The target is a thioesterase domain-containing protein from Actinomycetes: MTQNIMDAARINLVSVSPTEASATMPVEGNTQPFGVLHGGATALLLETVGSYAAHAHAQLSGCVAVGTELSVSHLRSVRKGTVHAFAQAQHTGKSSAVYVITVRDDTERIIATGRLTCRILEAPAQS

The starting binder is a nanobody: EVQLVESGGGVVQPGGSLRLSCAASGSTFSPHLAAWYRQAPGKQRELVALIFSDGIPDSADSVKGRFTISRVNAKDTVYLQMNSLRPEDTALYYCYMEFLDGSRFLEYWGQGTLVTVSS

Structure prediction before any mutation:
Amino acid sequence: MTQNIMDAARINLVSVSPTEASATMPVEGNTQPFGVLHGGATALLLETVGSYAAHAHAQLSGCVAVGTELSVSHLRSVRKGTVHAFAQAQHTGKSSAVYVITVRDDTERIIATGRLTCRILEAPAQS
Amino acid sequence: EVQLVESGGGVVQPGGSLRLSCAASGSTFSPHLAAWYRQAPGKQRELVALIFSDGIPDSADSVKGRFTISRVNAKDTVYLQMNSLRPEDTALYYCYMEFLDGSRFLEYWGQGTLVTVSS
């Protein structure tokens, strides 16, 4: 079993589909040295939830999805609790998919927003 | 431990219908994805139909309009309705389910149920 960064960050998938996906991540263990959720950890969460939605979309045609661009705007800091990411499809095509992702804290305030662009590629028979 | 048990396979004439069932045991959660795959002799296993927890079914192009996957939200059971069967649909049909576990998918396969369409 290969360890991965999503396990290290303790990202928990809540739902996954071609049109929507959601996940949570604790702030504890993902902070930068001054005790605020690391912006890179938040970006990891956005990439992860968007990538799982894109993968679900690719499964419909036996393909794989590869992230090609991630943009993130960090809007509020958070020091404790859990952050909640929600990805919603903006475009799901044969060769590309685009997801908009919003991350909220436990009080439902938006702490980050972004988008993930993916390319949809032919998969080997064993994907 | 989750176990998937398929049923409903058999021998039918071309143009006939069959309904396959897949029951999951040992799970306290519904799968986020359920699917049917098939493997004909000498061929690779191929996706036939899938359905995510949103309930929207999708079928492979080769069976679109003839095969429909469905699931009942209150049960861990998934069906494949196969209509207008053709000899090329002859294959071993496998149930497949994915469950969410943290950042991972837990994948389960059934043993398969044989469908034979004889001309």

The site combines a target strand and its adjoining loops, from I11 to T19, with the N-terminal region around D7 and a helical face bearing Y52, A56, Q59 and L60. The nanobody approaches mainly through CDR2 and CDR3, and its residues are numbered sequentially, without an antibody scheme. All structures and binding effects here are computed, not measured, and may be mistaken. Each mutant is built from the best design so far, called the parent. Swaps are always in the binder, and target residues are marked as such.

The first mutant changes CDR2 by L to F at position 50 and F to V at position 52. L50 rests against target Q59 and L60, and F52 against target S17, P18 and A56. The predicted result is severely impaired binding. No reliable pose emerges. Valine may be too small to replace a ring bridging strand and helix, though crowding at position 50 could also contribute.

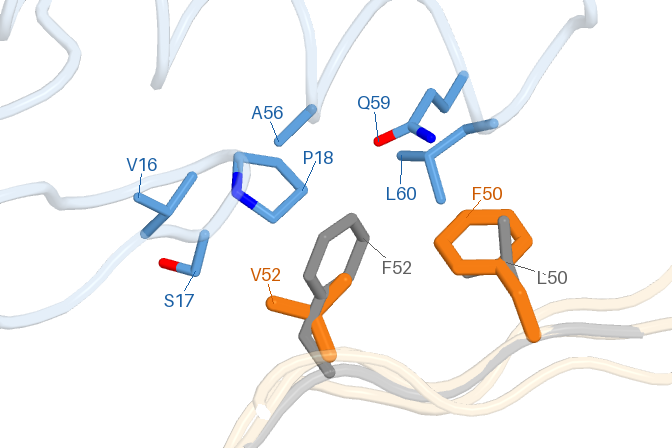
The swaps at 50 and 52 on the parent's pose near target P18, A56, Q59 and L60, with old side chains gray, new ones orange and target residues blue. These views use one predicted model apiece and draw its polar contacts as dashes; the description keeps to bonds found in a majority of the models.

Next come F to S at position 29, a CDR1 residue with no lasting target contact, and L to P at position 100, where CDR3 leans on target L13 and S15. In the model, the pair favors complex formation and becomes the parent. P100 keeps the contact with target L13, which F105 now also reaches, and S53 gains hydrogen bonds to target S15 and V16. Proline may stiffen the loop helpfully, but its effect cannot be separated from that of S29, which still makes no steady contact.

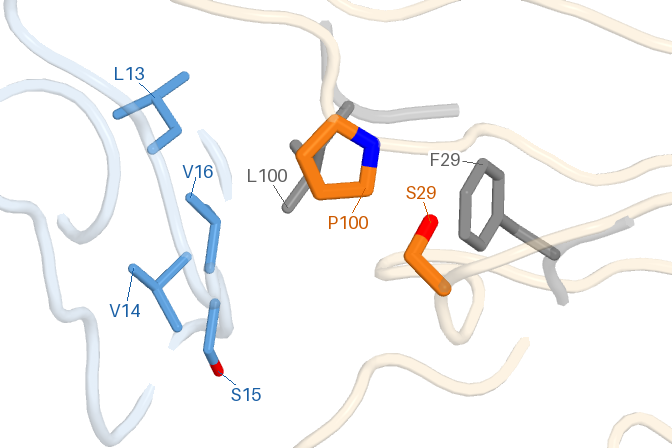
The swaps at 100 and 29, with target L13 through V16.

Another mutant combines D to I at position 54, G to Y at position 102 and F to E at position 105. D54 hydrogen-bonds to target S17 and T19, G102 pairs backbones with target L13, and F105 lies against target L13, V16 and Y52. This mutant is expected to fall far short of the parent. It cannot be placed with confidence. Isoleucine lacks hydrogen-bonding side-chain atoms, tyrosine adds bulk beside a backbone pairing, and glutamate brings charge to a hydrophobic patch, so any of them could be responsible.

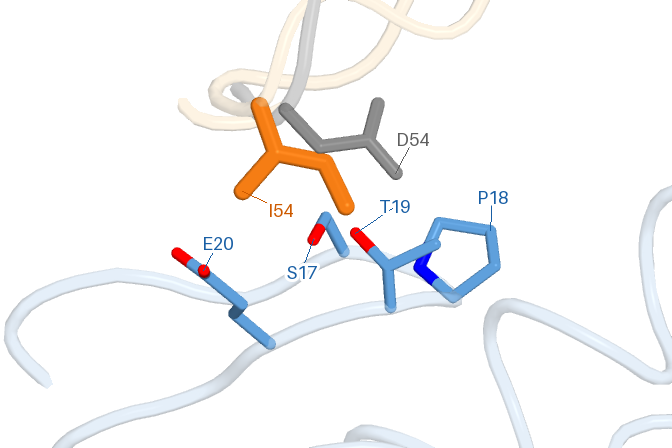
Position 54, D to I, overlaid on the parent's pose beside target S17 through E20.

Now take H to R at position 32, F to Y at position 52 and I to V at position 56. H32 touches target V16 and hydrogen-bonds to its backbone, F52 covers target S17, P18 and A56, and I56 grazes target T19. Predicted affinity drops sharply. The model finds no convincing arrangement, perhaps because the long arginine or the added hydroxyl has no room.

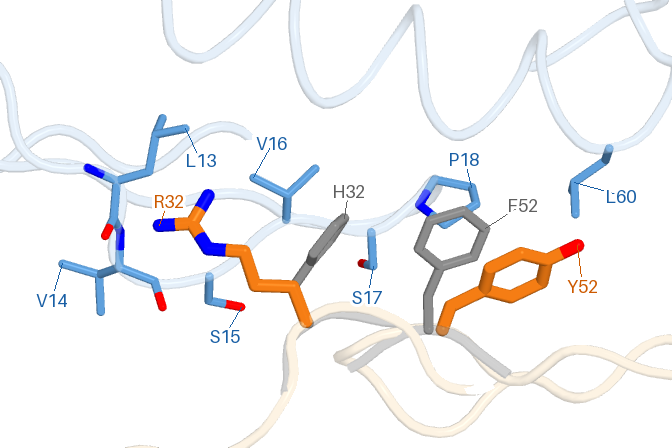
The swaps at 52 and 32 on the parent's pose, with target L13 through P18 and L60.

The following mutant has H to S at position 32, the residue against target V16, and P to E at position 57, which has no stable partner. If tested, it should come out behind the parent. S32 only brushes target V16, and E57 finds no partner either. I56 gains contact with target P18 and L60, but S53 loses its hydrogen bonds and D58 leaves target L60. That reshuffling of CDR2 may be the cost, whichever swap causes it.

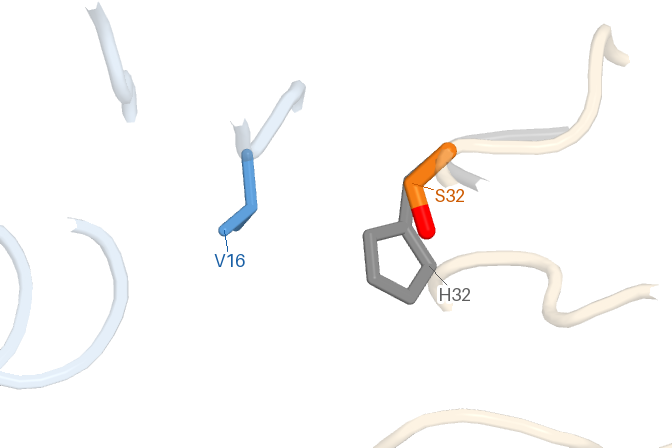
Position 32, H to S, beside target V16.

The binder is next changed by D to S at position 54, R to F at position 104 and F to Y at position 105. D54 bonds to target S17 and T19, R104 forms a salt bridge with target D7, and F105 covers target L13, V16 and Y52. The computed consequence is a large loss of binding. The nanobody adopts a different pose, with S54 bonded to the backbone of target V16, F104 against target S51, Y52 and H55, and Y105 against target H55. Removing two charged anchors together plausibly unseats it.

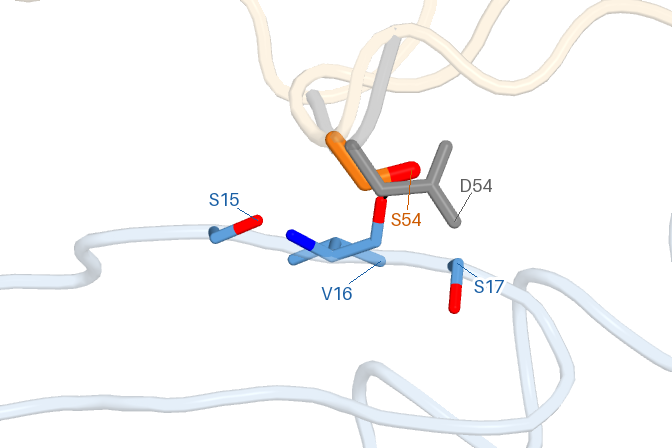
Position 54, D to S, near target S15 through S17, with the old binder laid onto the new pose.

Consider P to A at position 31, H to S at position 32 and D to K at position 58. P31 has no steady contact, H32 meets target V16, and D58 rests on target L60. These swaps appear to leave modelled complex formation about unchanged, and the parent is kept. K58 adds a hydrogen bond to the backbone of target L60, while S32 makes only a faint contact and A31 none that lasts. Gains and losses may cancel.

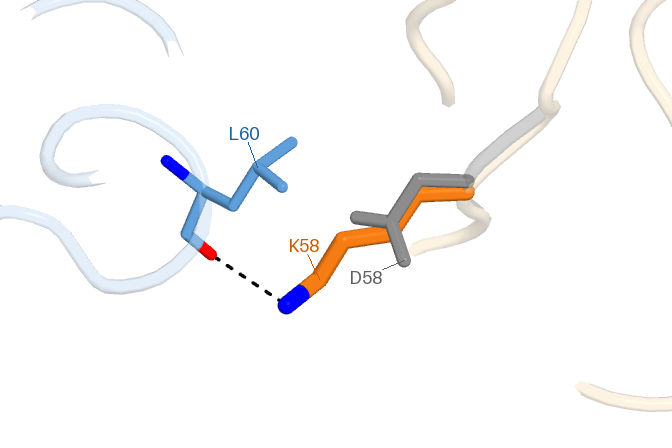
Position 58, D to K, beside target L60.

The next swaps are I to S at position 56, D to R at position 58 and F to L at position 105. I56 skims target T19, D58 sits on target L60, and F105 spans target L13, V16 and Y52. The mutant is expected to surpass the parent, and replaces it. S56 now contacts target L60, R58 hydrogen-bonds to the backbone of target Q59, and L105 retains target L13 and Y52. F52 also reaches target Q59, though it leaves target S17. Arginine can donate a hydrogen bond to an exposed carbonyl where aspartate cannot, which may help, but the three swaps share the credit.

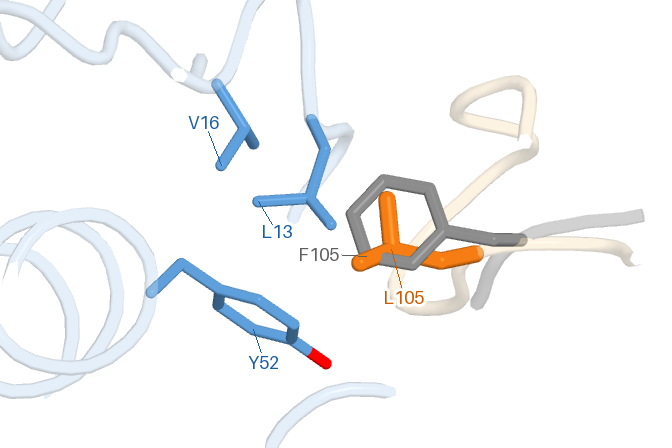
Position 105, F to L, with target L13, V16 and Y52.

H to S at position 32 is now tried alone, in a parent whose histidine packs against target V16 without the earlier hydrogen bond. Predicted affinity rises, and this mutant becomes the parent. S32 still contacts target V16, while F52 regains target S17 and P100 adds target V14. The smaller side chain may let neighboring loops settle closer. Earlier mutants containing S32 showed no gain, so its value probably depends on the surrounding residues.

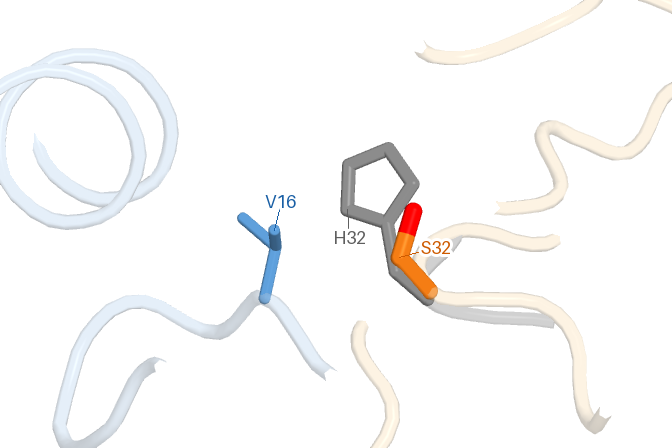
The lone swap of H to S at position 32, beside target V16.

A further mutant carries L to W at position 50, R to M at position 104 and L to T at position 105. L50 lightly touches target Q59 and L60, R104 bonds to target D7 and the backbone of target T2, and L105 rests on target L13 and Y52. In a test, it should finish far behind the parent. No dependable pose is found. Methionine cannot form the salt bridge, threonine offers less hydrophobic surface, and tryptophan may be too bulky.

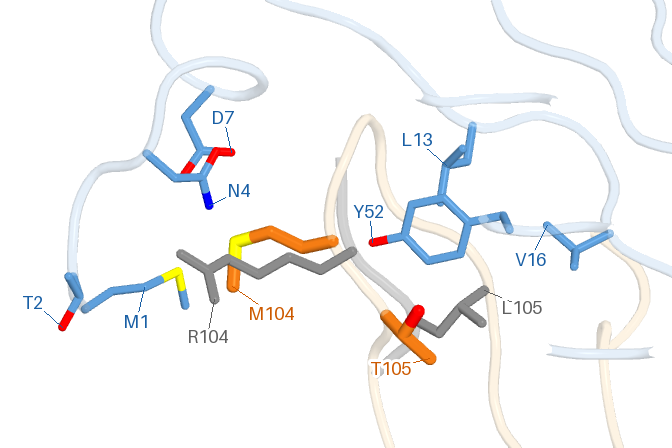
The swaps at 104 and 105 on the parent's pose, with target T2, D7, L13 and Y52.

CDR1 is then changed by L to R at position 33, where leucine just reaches target Q59. Binding is predicted to suffer greatly. The complex no longer has a well-defined pose. So slight a contact does not explain this, but leucine might support the neighboring loops in a space unsuited to a long, charged side chain.

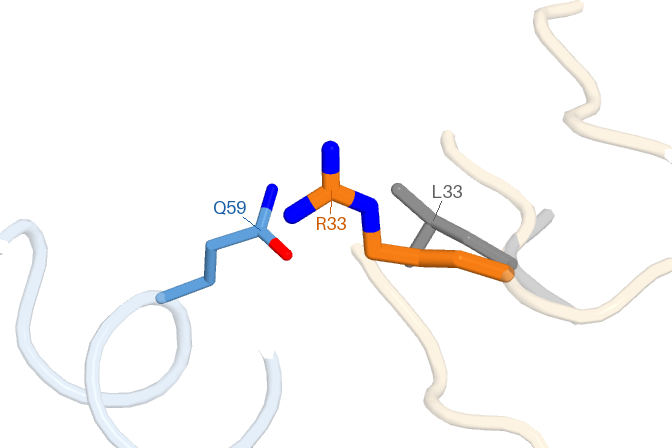
Position 33, L to R, on the parent's pose beside target Q59.

Next are P to K at position 57, S to L at position 103 and R to N at position 104. P57 grazes target L60. S103 touches target M6, hydrogen-bonds to target D7, and uses its backbone to bond with target I11 and Y52, while R104 holds target T2 and D7. The model suggests that these swaps disfavor complex formation. K57 still only grazes target L60. L103 packs against target M6, D7 and I11 but keeps only the bond to target Y52, and N104 merely brushes target L13. The added packing apparently cannot replace the lost polar network.

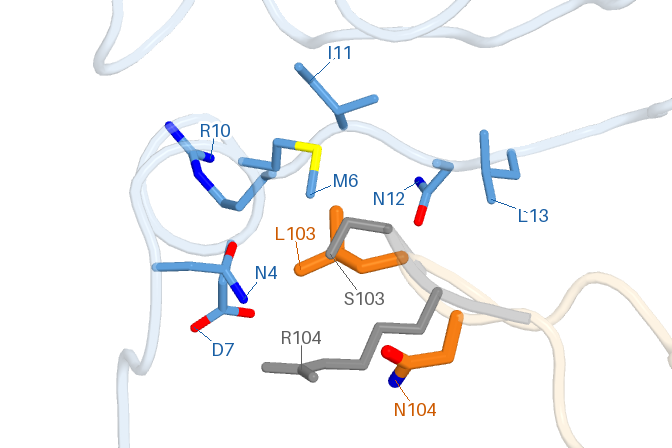
The swaps at 103 and 104, with target M6, D7, I11 and L13.

With G to E at position 102 and R to G at position 104, the swaps fall on the backbone partner of target L13 and the salt-bridge partner of target D7. The mutant is expected to bind less well than the parent. E102 moves to target N12, D101 takes over the pairing with target L13, and S103 loses target M6, I11 and Y52. The loop seems to slip along the strand, and glycine offers nothing to replace the salt bridge.

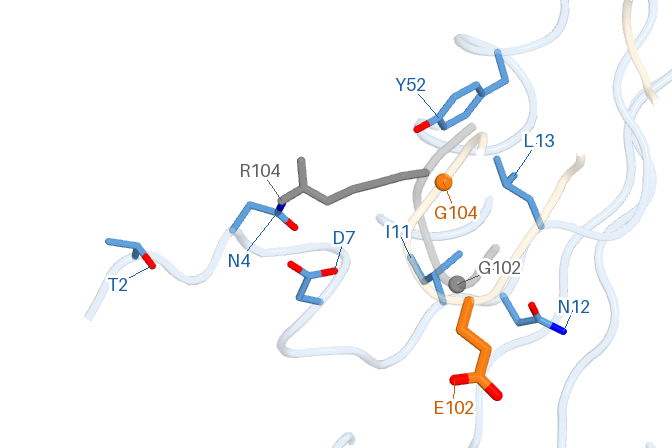
The swaps at 104 and 102, with target T2, D7, N12 and L13.

Another combination is S to R at position 56, S to M at position 103 and L to N at position 105. S56 nestles against target P18 and L60, S103 links target D7, I11 and Y52, and L105 covers target L13 and Y52. Computed affinity falls steeply. The binder has no trustworthy placement. Both serines may occupy tight spaces, and asparagine is probably a poor match for a hydrophobic patch.

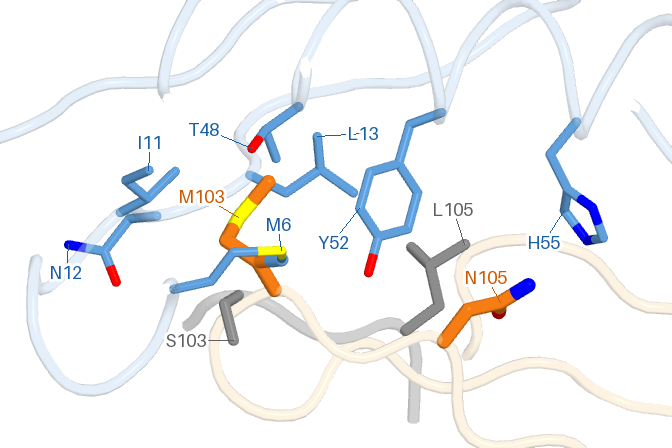
The swaps at 103 and 105 on the parent's pose, with target M6, I11, L13 and Y52.

S to T at position 56 adds a single methyl group to the residue touching target P18 and L60. If tested, this mutant should trail the parent. T56 keeps target L60 but loses target P18, and D54 stops packing against target T19. Even this small branch may disturb the fit of CDR2 against the target loop.

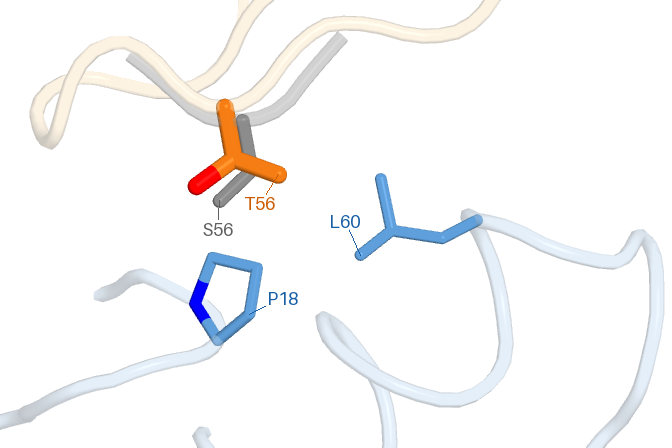
Position 56, S to T, with target P18 and L60.

Now S to T at position 53, S to T at position 56 and S to M at position 103 are combined. S53 skims target V16 and S17, S56 contacts target P18 and L60, and S103 sits among target M6, D7, I11 and Y52. The prediction is a major impairment of binding. No credible pose results. T56 alone cost less, so the other swaps probably add harm, perhaps through methionine's bulk and inability to replace the hydroxyl bond to target D7.

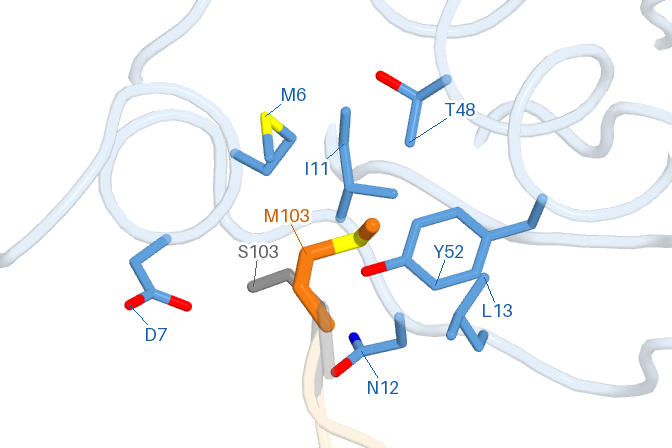
Position 103, S to M, on the parent's pose among target M6, D7, I11 and Y52.

The best design is the mutant made by swapping H to S at position 32 alone. It carries S29, S32, S56, R58, P100 and L105, has a confidently modelled interface, and is predicted to bind far better than the starting nanobody: EVQLVESGGGVVQPGGSLRLSCAASGSTSSPSLAAWYRQAPGKQRELVALIFSDGSPRSADSVKGRFTISRVNAKDTVYLQMNSLRPEDTALYYCYMEFPDGSRLLEYWGQGTLVTVSS

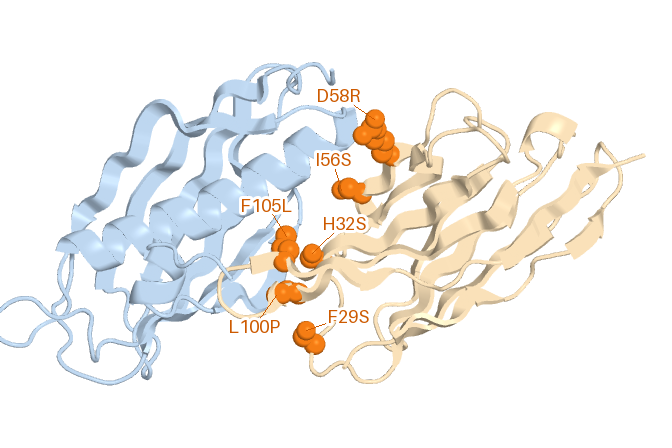
The final complex, with the target pale blue, the binder pale orange and side chains that differ from the start as orange spheres.

Against this target, the predictions favor a CDR3 that pairs with the strand through G102 and holds target D7 with a small hydroxyl at 103 and a positive charge at 104. Beside these, P100 and the hydrophobic L105 cover target L13, V14 and Y52. In CDR2, they favor an aromatic F52 between strand and helix, a hydrogen-bonding D54 at target S17 and T19, a small, unbranched S56, and a long donor such as R58 reaching the helix backbone. In this setting, serine at 32 suits target V16.

The predictions argue most directly against arginine at 33 and threonine at 56. Less certainly, since these swaps came in groups, they also discourage aromatic bulk at 50, larger side chains at 102 and 103, polar replacements at 105, and giving up D54 or R104.